The binder covers a mostly helical surface of an XRE family transcriptional regulator from Paenibacillaceae, where positively charged side chains lie beside a glutamine, a tyrosine and a leucine. The binder is a nanobody, and each chain is numbered sequentially, without an antibody numbering scheme. All structures and outcomes here are computed, and no affinity has been measured.

Target sequence: MPSSLHLGESRVPELCRKRGITQAELARRLGVTRQFIYKVNQRLANFSFEQAINAAYILDCRAEDLHVIEIGTRTE

Starting nanobody: QVQLQESGGGLVQAGGSLRLSCVASGRTSSRDLYVWFRQAPGKERKFVAAIERGDTYYAESVKGRFTISRDNAKNTVHLQMNSLKPEDTAVYYCHSLGYDDDPEYWGKGTQVTVSS

In silico complex, binder last:
């Protein structure tokens, strides 16, 4: 069985579009740079727990909705 | 405004190399992040590599084979692609991200085709 969950593709772009705000505006509200949000989207960085909670609040979603959640692959 | 122009694409056999260039022109002084994406036919555009003030980032599928670099004097970003595989076949796009609400820019893309 898989032993862990990990973060897949970012859903931040689609959630921002649904909410009617830009990713730059999300960044401003979170106190981070637009580049940081971009790196999160490319899976080169992760939100801290507090950042994820605040992003979810701003985007009217759950923190686990910020990414596609992937289960670790079977080892063979 | 900023304009991005890619070059260096072409047809190459598997195992070969190509060097892509992205020349940025216009108001580039606030541009700290440059990114290469690629898009294969019928597929989503995928991240390849990025450079931010000397820090480099790579997709796992290209680590050890591709190297991103920047020549600040020429406002040019390069992608050295070695050990090319057929799955690297795609249109490669240069992307520039500005601070805050500054516009982001995309190049027109350059085709890379890797034959077996």
């Amino acid at each position: 069985m898989p032993s862990s969950l990990h973060l897949g593709e970012s859903r931040v772009p689609e959630l921002c579009r649904k909410r009617g705000i830009t990713q730059a505006e999300l960044a401003r509200r979170l106190g981070v740079t637009r580049q940081f949000i971009y790196k999160v989207n490319q899976r080169l960085a992760n939100f801290s727990f507090e950042q994820a909670i605040n992003a979810a609040y701003i985007l009217d979603c759950r923190a686990e909705d910020l990414h596609v959640i992937e289960i670790g692959t079977r080892t063979e | 405004q900023v304009q991005l122009q890619e070059s260096g694409g072409g047809l190459v056999q598997a195992g070969g190399s190509l060097r892509l260039s992205c020349v940025a022109s216009g108001r580039t002084s606030s541009r700290d992040l440059y990114v290469w994406f690629r898009q294969a036919p019928g597929k989503e555009r995928k991240f390849v590599a990025a450079i931010e003030r000397g820090d480099t980032y790579y997709a796992e599928s290209v680590k050890g084979r591709f190297t991103i670099s920047r020549d600040n004097a020429k406002n040019t970003v390069h992608l050295q692609m070695n050990s090319l595989k057929p799955e690297d076949t795609a249109v490669y796009y240069c992307h520039s991200l500005g601070y805050d609400d500054d516009p982001e820019y995309w190049g027109k893309g350059t085709q890379v085709t890797v034959s077996s």

At the start, binder L33, V35, F37, H95 and L97 gather around target Y38. Binder E52 forms a salt bridge with target K39, while binder F47 and Y57 rest against target L44. The CDR3 backbone hydrogen-bonds to target R34 and Q35. Every substitution below is in the binder, and each variant is compared with its parent, the best design so far.

## Variant 1

E52Q+G98T+D100E is computed to be unfavorable. In the parent, E52 pairs with target K39, and the backbones of G98 and D100 bond to target Q35 and R34. The variant cannot be placed reliably, so its new contacts are unknown and no single substitution can be blamed.

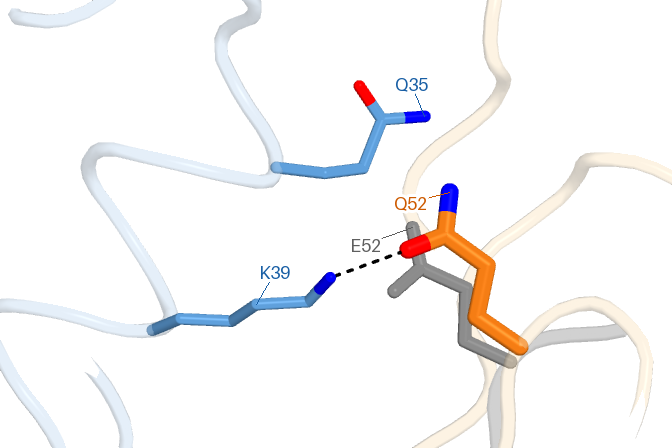
E52Q beside target Q35 and K39, with the old side chain gray, the new one orange and target residues blue. Only one of the repeated predictions is pictured each time, with dashes for its possible hydrogen bonds; the text counts only contacts that most of the models share.

## Variant 2

L97F+Y99E+D100Y is expected to be a weaker binder. The parent's CDR3 residue L97 fits against target R34, Q35 and Y38, while Y99 only grazes the surface. A rigid phenyl ring may crowd position 97, but the variant's placement is too uncertain to show this.

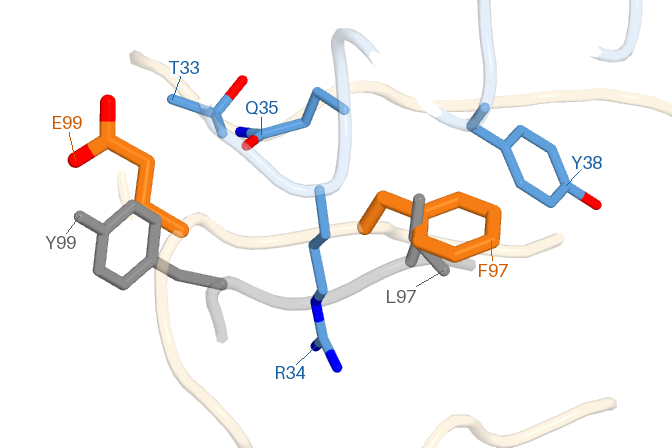
L97F and Y99E with target T33, R34, Q35 and Y38.

## Variant 3

L33M+E52D+D101E is computed to be favorable and becomes the parent. In CDR1, flexible M33 keeps leucine's contacts with target Q35 and Y38 and also reaches K39. In CDR2, D52 retains the salt bridge to target K39 and now touches Q35.

In CDR3, D101 was at the edge of contact, whereas the longer E101 hydrogen-bonds to target T22, lies against A24 and pairs with R28. Binder D100 also gains a salt bridge to that arginine. The backbones of binder R31 and L97 now bond to target Q35 in place of G98. Extra reach plausibly helps, though the substitutions share the credit.

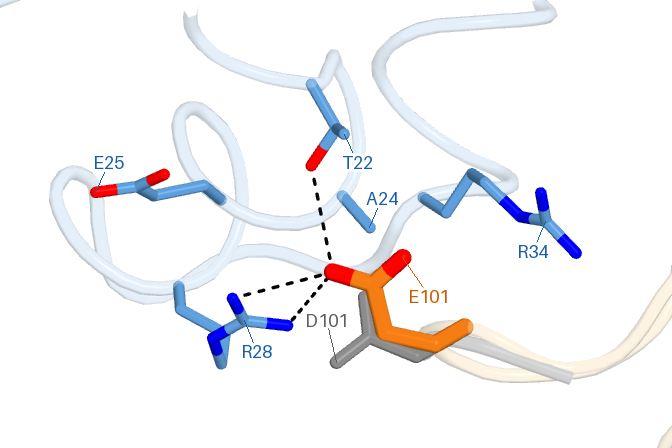
D101E with target T22, A24, R28 and R34.

## Variant 4

With G98N+Y99N, the design is expected to be a weaker binder. N99 trades tyrosine's contact with target T33 for a hydrogen bond to Q35, and N98 loses glycine's backbone bond to target R34. Binder D100 also lets go of target R28, and E101 of T22 and A24, suggesting a shift that spreads along the loop.

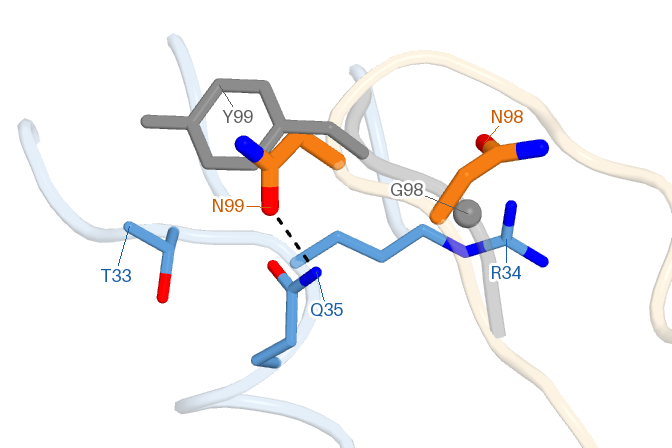
G98N and Y99N near target T33, R34 and Q35.

## Variant 5

The pair M33W+Y99R is computed to be unfavorable, and no dependable pose emerges. Tryptophan may be too bulky where M33 sits among target Q35, Y38 and K39. Arginine also brings positive charge toward an already basic surface.

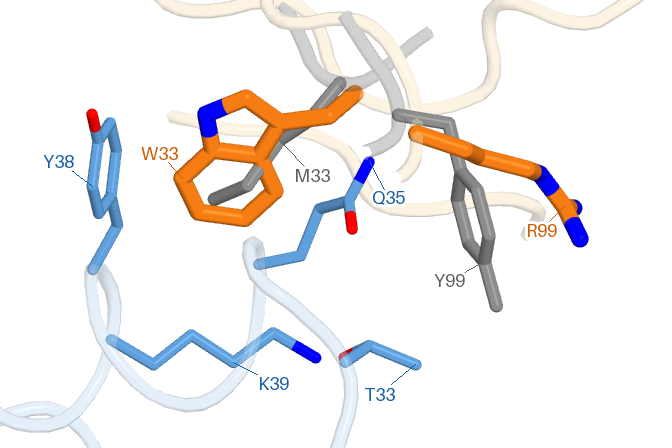
M33W and Y99R with target T33, Q35, Y38 and K39.

## Variant 6

Y57E+Y99V+D100E+E104Q is expected to be a much weaker binder. The parent's Y57, in CDR2, hydrogen-bonds to target K39 and covers L44, and its E104 pairs with target R34. Losing that ring and that charge could both matter, although the variant's own contacts are unresolved.

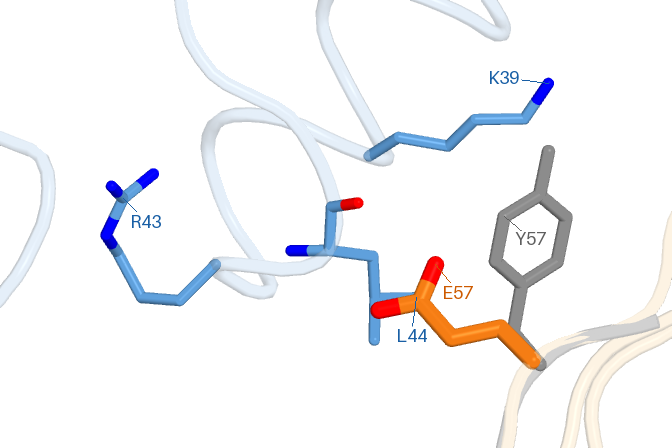
Y57E, laid onto the parent's pose, with target K39, R43 and L44.

## Variant 7

H95Y+Y99S+D100F+D102N is computed to be strongly unfavorable, and the complex is poorly defined. It enlarges binder H95, which lies against target Y38, and removes the acids from two CDR3 residues that contact target R28 or R34. Crowding and lost charge attraction are both possible causes.

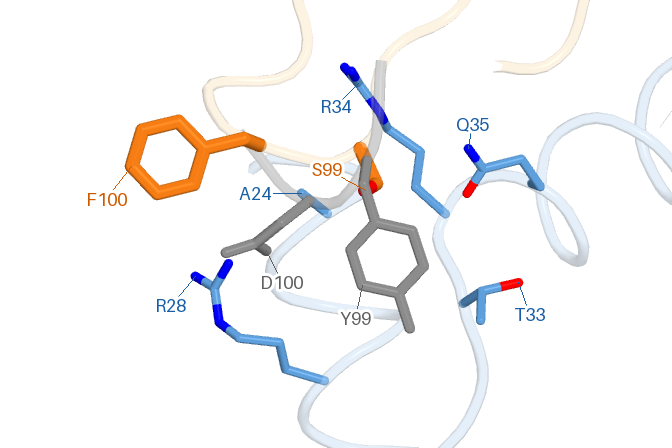
D100F and Y99S, overlaid on the parent's pose, with target R28, T33 and R34.

## Variant 8

A much weaker binder is expected from M33V+D100L. Short, branched valine may not span target Q35, Y38 and K39 as methionine does, and leucine cannot reproduce the salt bridge from binder D100 to target R28. No trustworthy structure is available to check either idea.

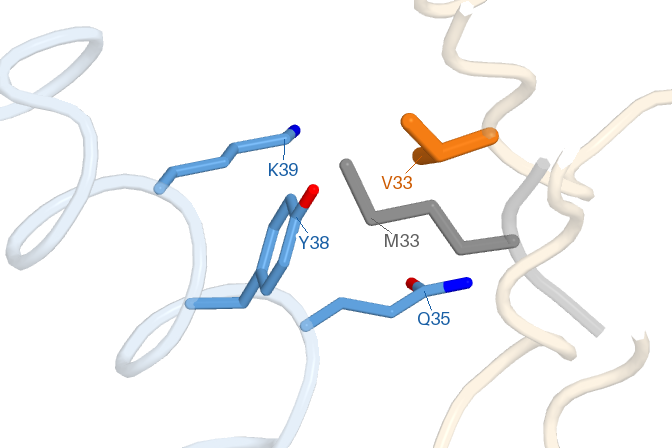
M33V beside target Q35, Y38 and K39.

## Variant 9

Y57L+Y99H+D100Q is computed to be unfavorable. Leucine stays hydrophobic but lacks the hydroxyl that Y57 can offer target K39, and glutamine removes the charge facing target R28. These explanations rest on the parent, since the variant's position is uncertain.

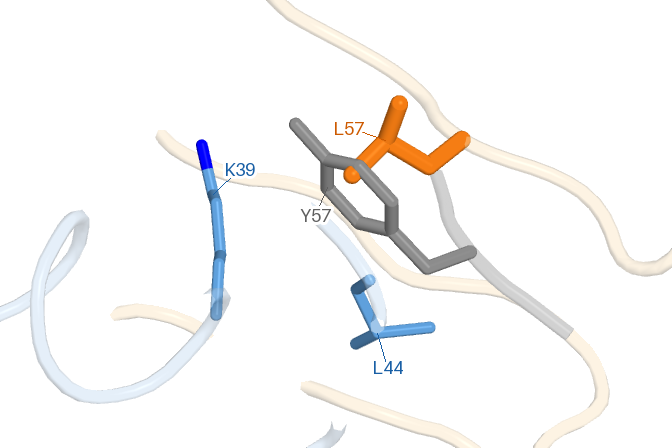
Y57L with target K39 and L44.

## Variant 10

For M33D+E101D, the change is computed to be strongly unfavorable, with no reliable binding arrangement. Aspartate puts a charge where methionine lay against target Y38. At binder position 101, it restores the short side chain that hardly reached the target in the starting design.

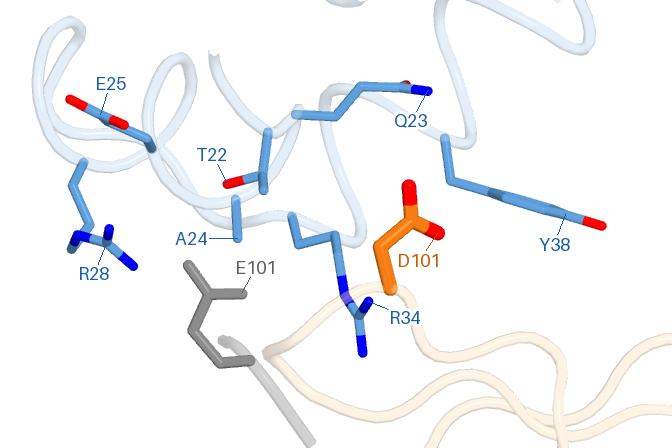
E101D, placed on the parent's pose, with target T22, A24, R28 and R34.

## Variant 11

L97V+G98N+Y99N+P103L is expected to be a stronger binder and is carried forward. V97 gives up leucine's contact with target R34 but keeps those with Q35 and Y38. N98 preserves the backbone bond to target R34, and N99 bonds to that arginine's main chain. The backbones of binder E101 and L103 now bond to it too, and binder H95 gains a hydrogen bond to target Y38. Binder D100 loses its salt bridge to target R28 and its bond to R34.

The same asparagines were computed to be unfavorable in variant 4, so L97V, P103L or both change their setting. A smaller side chain at 97 and release from proline's rigid ring may let CDR3 settle differently around the arginine.

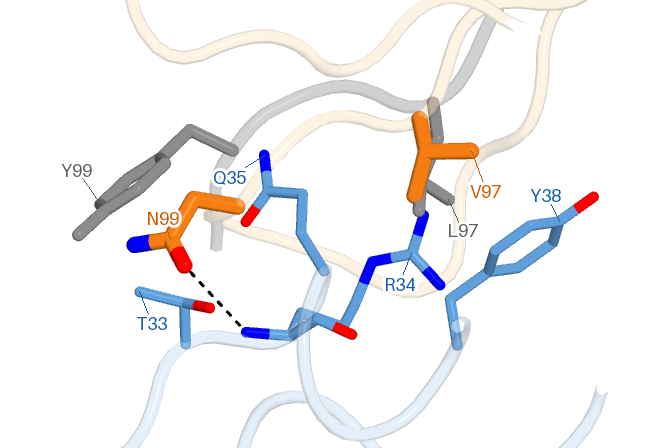
L97V and Y99N with target T33, R34, Q35 and Y38.

## Variant 12

D32N+V97I+D100N+L103S is computed to be unfavorable. I97 still touches target Q35 and Y38 but loses its backbone bond to Q35. Backbone bonds also disappear from binder position 100 to target R28, and from 98 and 103 to target R34. A new salt bridge between binder D102 and that same R34 apparently does not compensate.

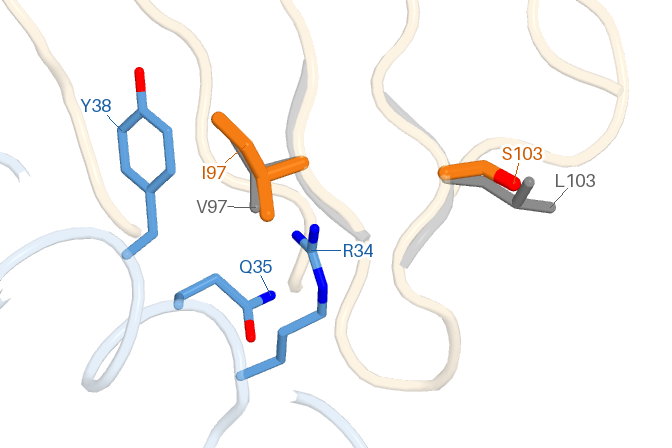
V97I and L103S near target R34, Q35 and Y38.

## Variant 13

R31D+V97E+N98G is expected to be a far weaker binder and finds no convincing placement. All three parent residues bond through their backbones to target Q35 or R34. Their side chains may help position those bonds, and glutamate is probably a poor substitute for valine against target Y38.

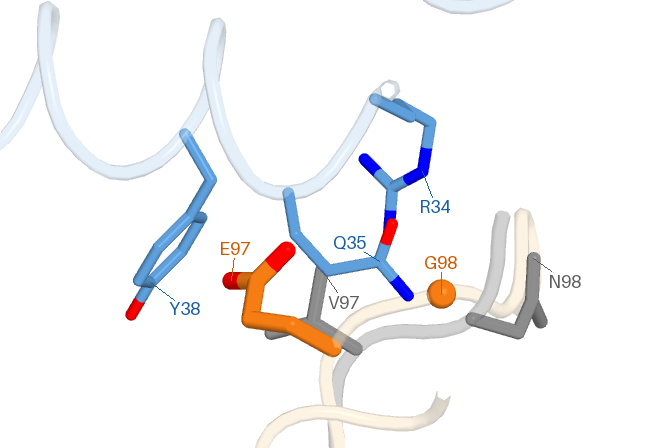
V97E and N98G, superimposed on the parent's pose, with target R34, Q35 and Y38.

## Variant 14

The combination D32E+N98V is computed to be strongly unfavorable. Binder position 32 had only a marginal contact to lose. V98, however, loses the backbone bond to target R34, as do binder E101 and L103. Branched valine may disfavor a loop shape that asparagine permits.

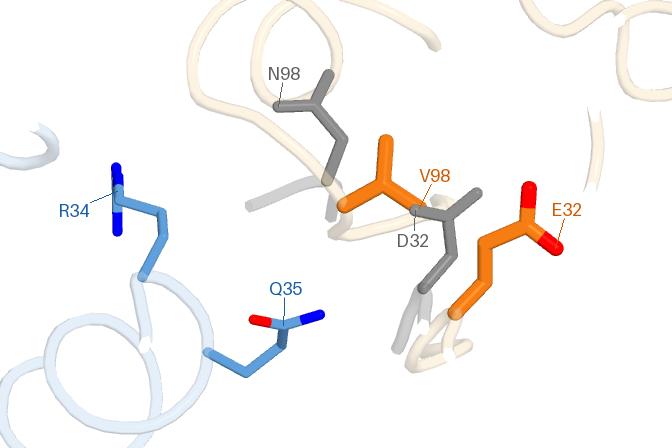
N98V and D32E with target R34 and Q35.

## Variant 15

M33I+R53L+V97Q+L103A is expected to be a much weaker binder. Binder R53 only brushes the target, but M33 and V97 both meet target Y38, and the L103 backbone bonds to target R34. With the variant's pose in doubt, the contacts cannot identify the cause.

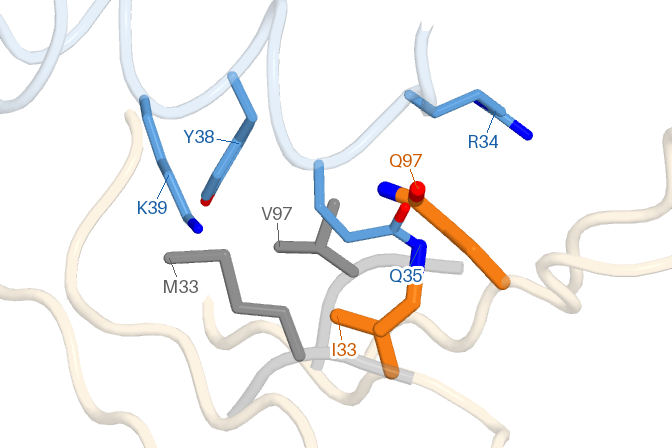
M33I and V97Q with target R34, Q35, Y38 and K39.

## Variant 16

Within CDR1, R31N+M33R is computed to be highly unfavorable. The parent's R31 backbone bonds to target Q35, and M33 touches target K39. Arginine at 33 could repel that lysine, though the modelled complex is too uncertain to confirm it.

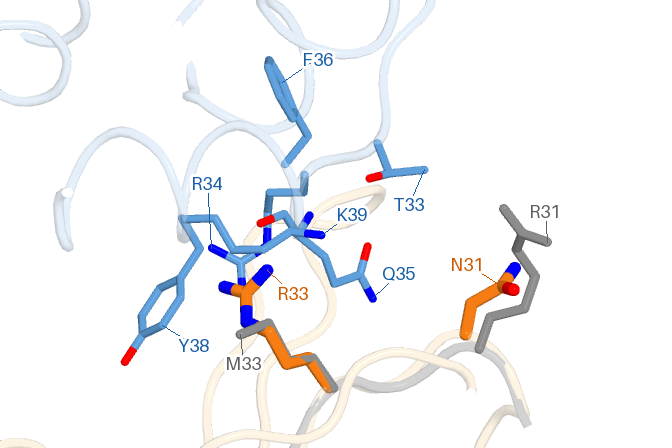
M33R and R31N, set on the parent's pose, with target Q35, Y38 and K39.

## Variant 17

N98F+E101L+L103V is expected to be a far weaker binder. All three positions lose their backbone bonds to target R34, even as binder D102 gains a salt bridge to it. As in variant 14, a hydrophobic residue at 98 accompanies the loss of this network, which suggests a change in loop shape.

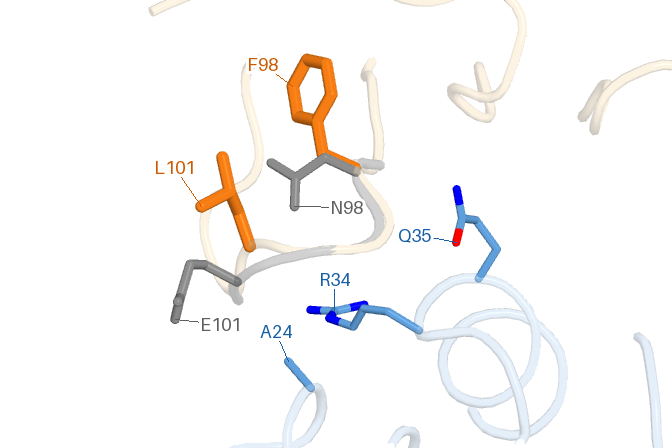
N98F and E101L with target A24, R34 and Q35.

## Variant 18

D52Q+D55P, in CDR2, is computed to be favorable and becomes the parent. Q52 exchanges aspartate's salt bridge with target K39 for hydrogen bonds to both Q35 and K39, and lies along the lysine. Binder position 55 makes no lasting target contact before or after, so any effect of proline is probably indirect.

Binder N99 now rests against target T33 and Q35 and bonds backbone to backbone with R34, while binder H95 and N98 lose their hydrogen bonds to the target. Glutamine at 52 also appeared in variant 1, so its value may depend on the surrounding sequence.

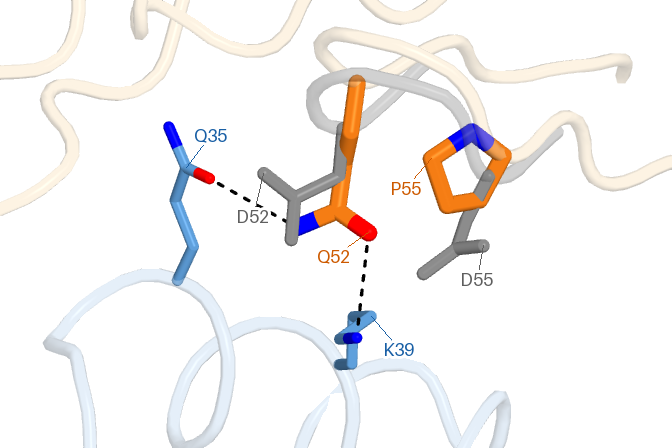
D52Q and D55P with target Q35 and K39.

## Variant 19

Q52E+Y57S+D102E is expected to be a much weaker binder, with no well-defined pose. Serine removes the ring covering target K39 and L44. The parent's D102 bonds to the backbone of target Q23 and A24 and pairs with R34, a close fit that longer glutamate may disturb.

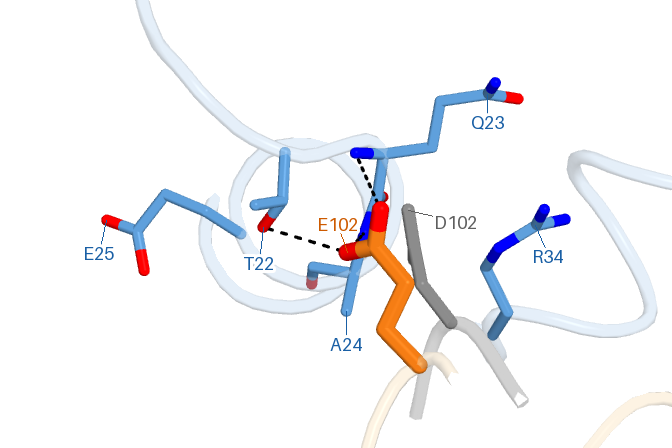
D102E with target Q23, A24 and R34.

## The best design and what the target wants

Variant 18 is the best overall and is expected to be a much stronger binder than the start, although its predicted interface is only moderately confident. It carries L33M+E52Q+D55P+L97V+G98N+Y99N+D101E+P103L.

Final nanobody: QVQLQESGGGLVQAGGSLRLSCVASGRTSSRDMYVWFRQAPGKERKFVAAIQRGPTYYAESVKGRFTISRDNAKNTVHLQMNSLKPEDTAVYYCHSVNNDEDLEYWGKGTQVTVSS

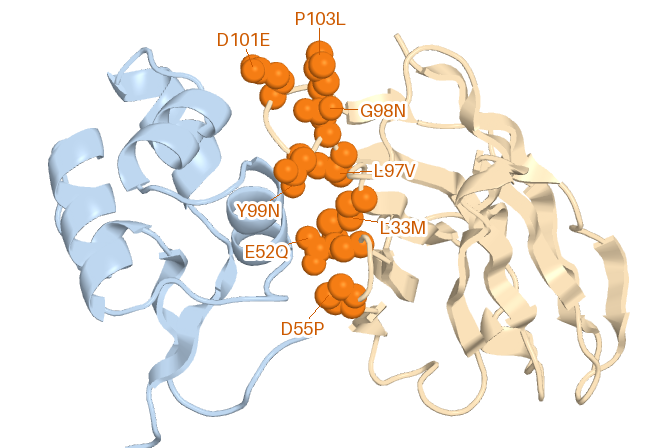
The whole final complex, with the target pale blue, the binder pale orange and side chains that differ from the start as orange spheres.

Around target Y38, the predictions favor moderately sized, largely nonpolar side chains: binder M33, V35 and V97, together with H95. Binder F37 and F47, never varied, cover target Q42 and L44. At target K39, the favored partners are binder Y57, with its ring and hydroxyl, and Q52, whose amide also reaches target Q35.

For the target's arginines, the predictions favor well-placed acids, with binder E101 facing R28 and D102 and E104 facing R34. Backbone bonds accompany them, from binder R31 and V97 to target Q35 and from N99 to target R34. Asparagines at binder 98 and 99 are favored in the company of V97 and L103.

The predictions argue against charged, very bulky or beta-branched residues at binder 33, large or charged residues at 97, hydrophobic residues at 98, and replacing Y57. Every variant that changed binder D100 also fell behind. Since no substitution was tried alone, these preferences are inferences from combinations.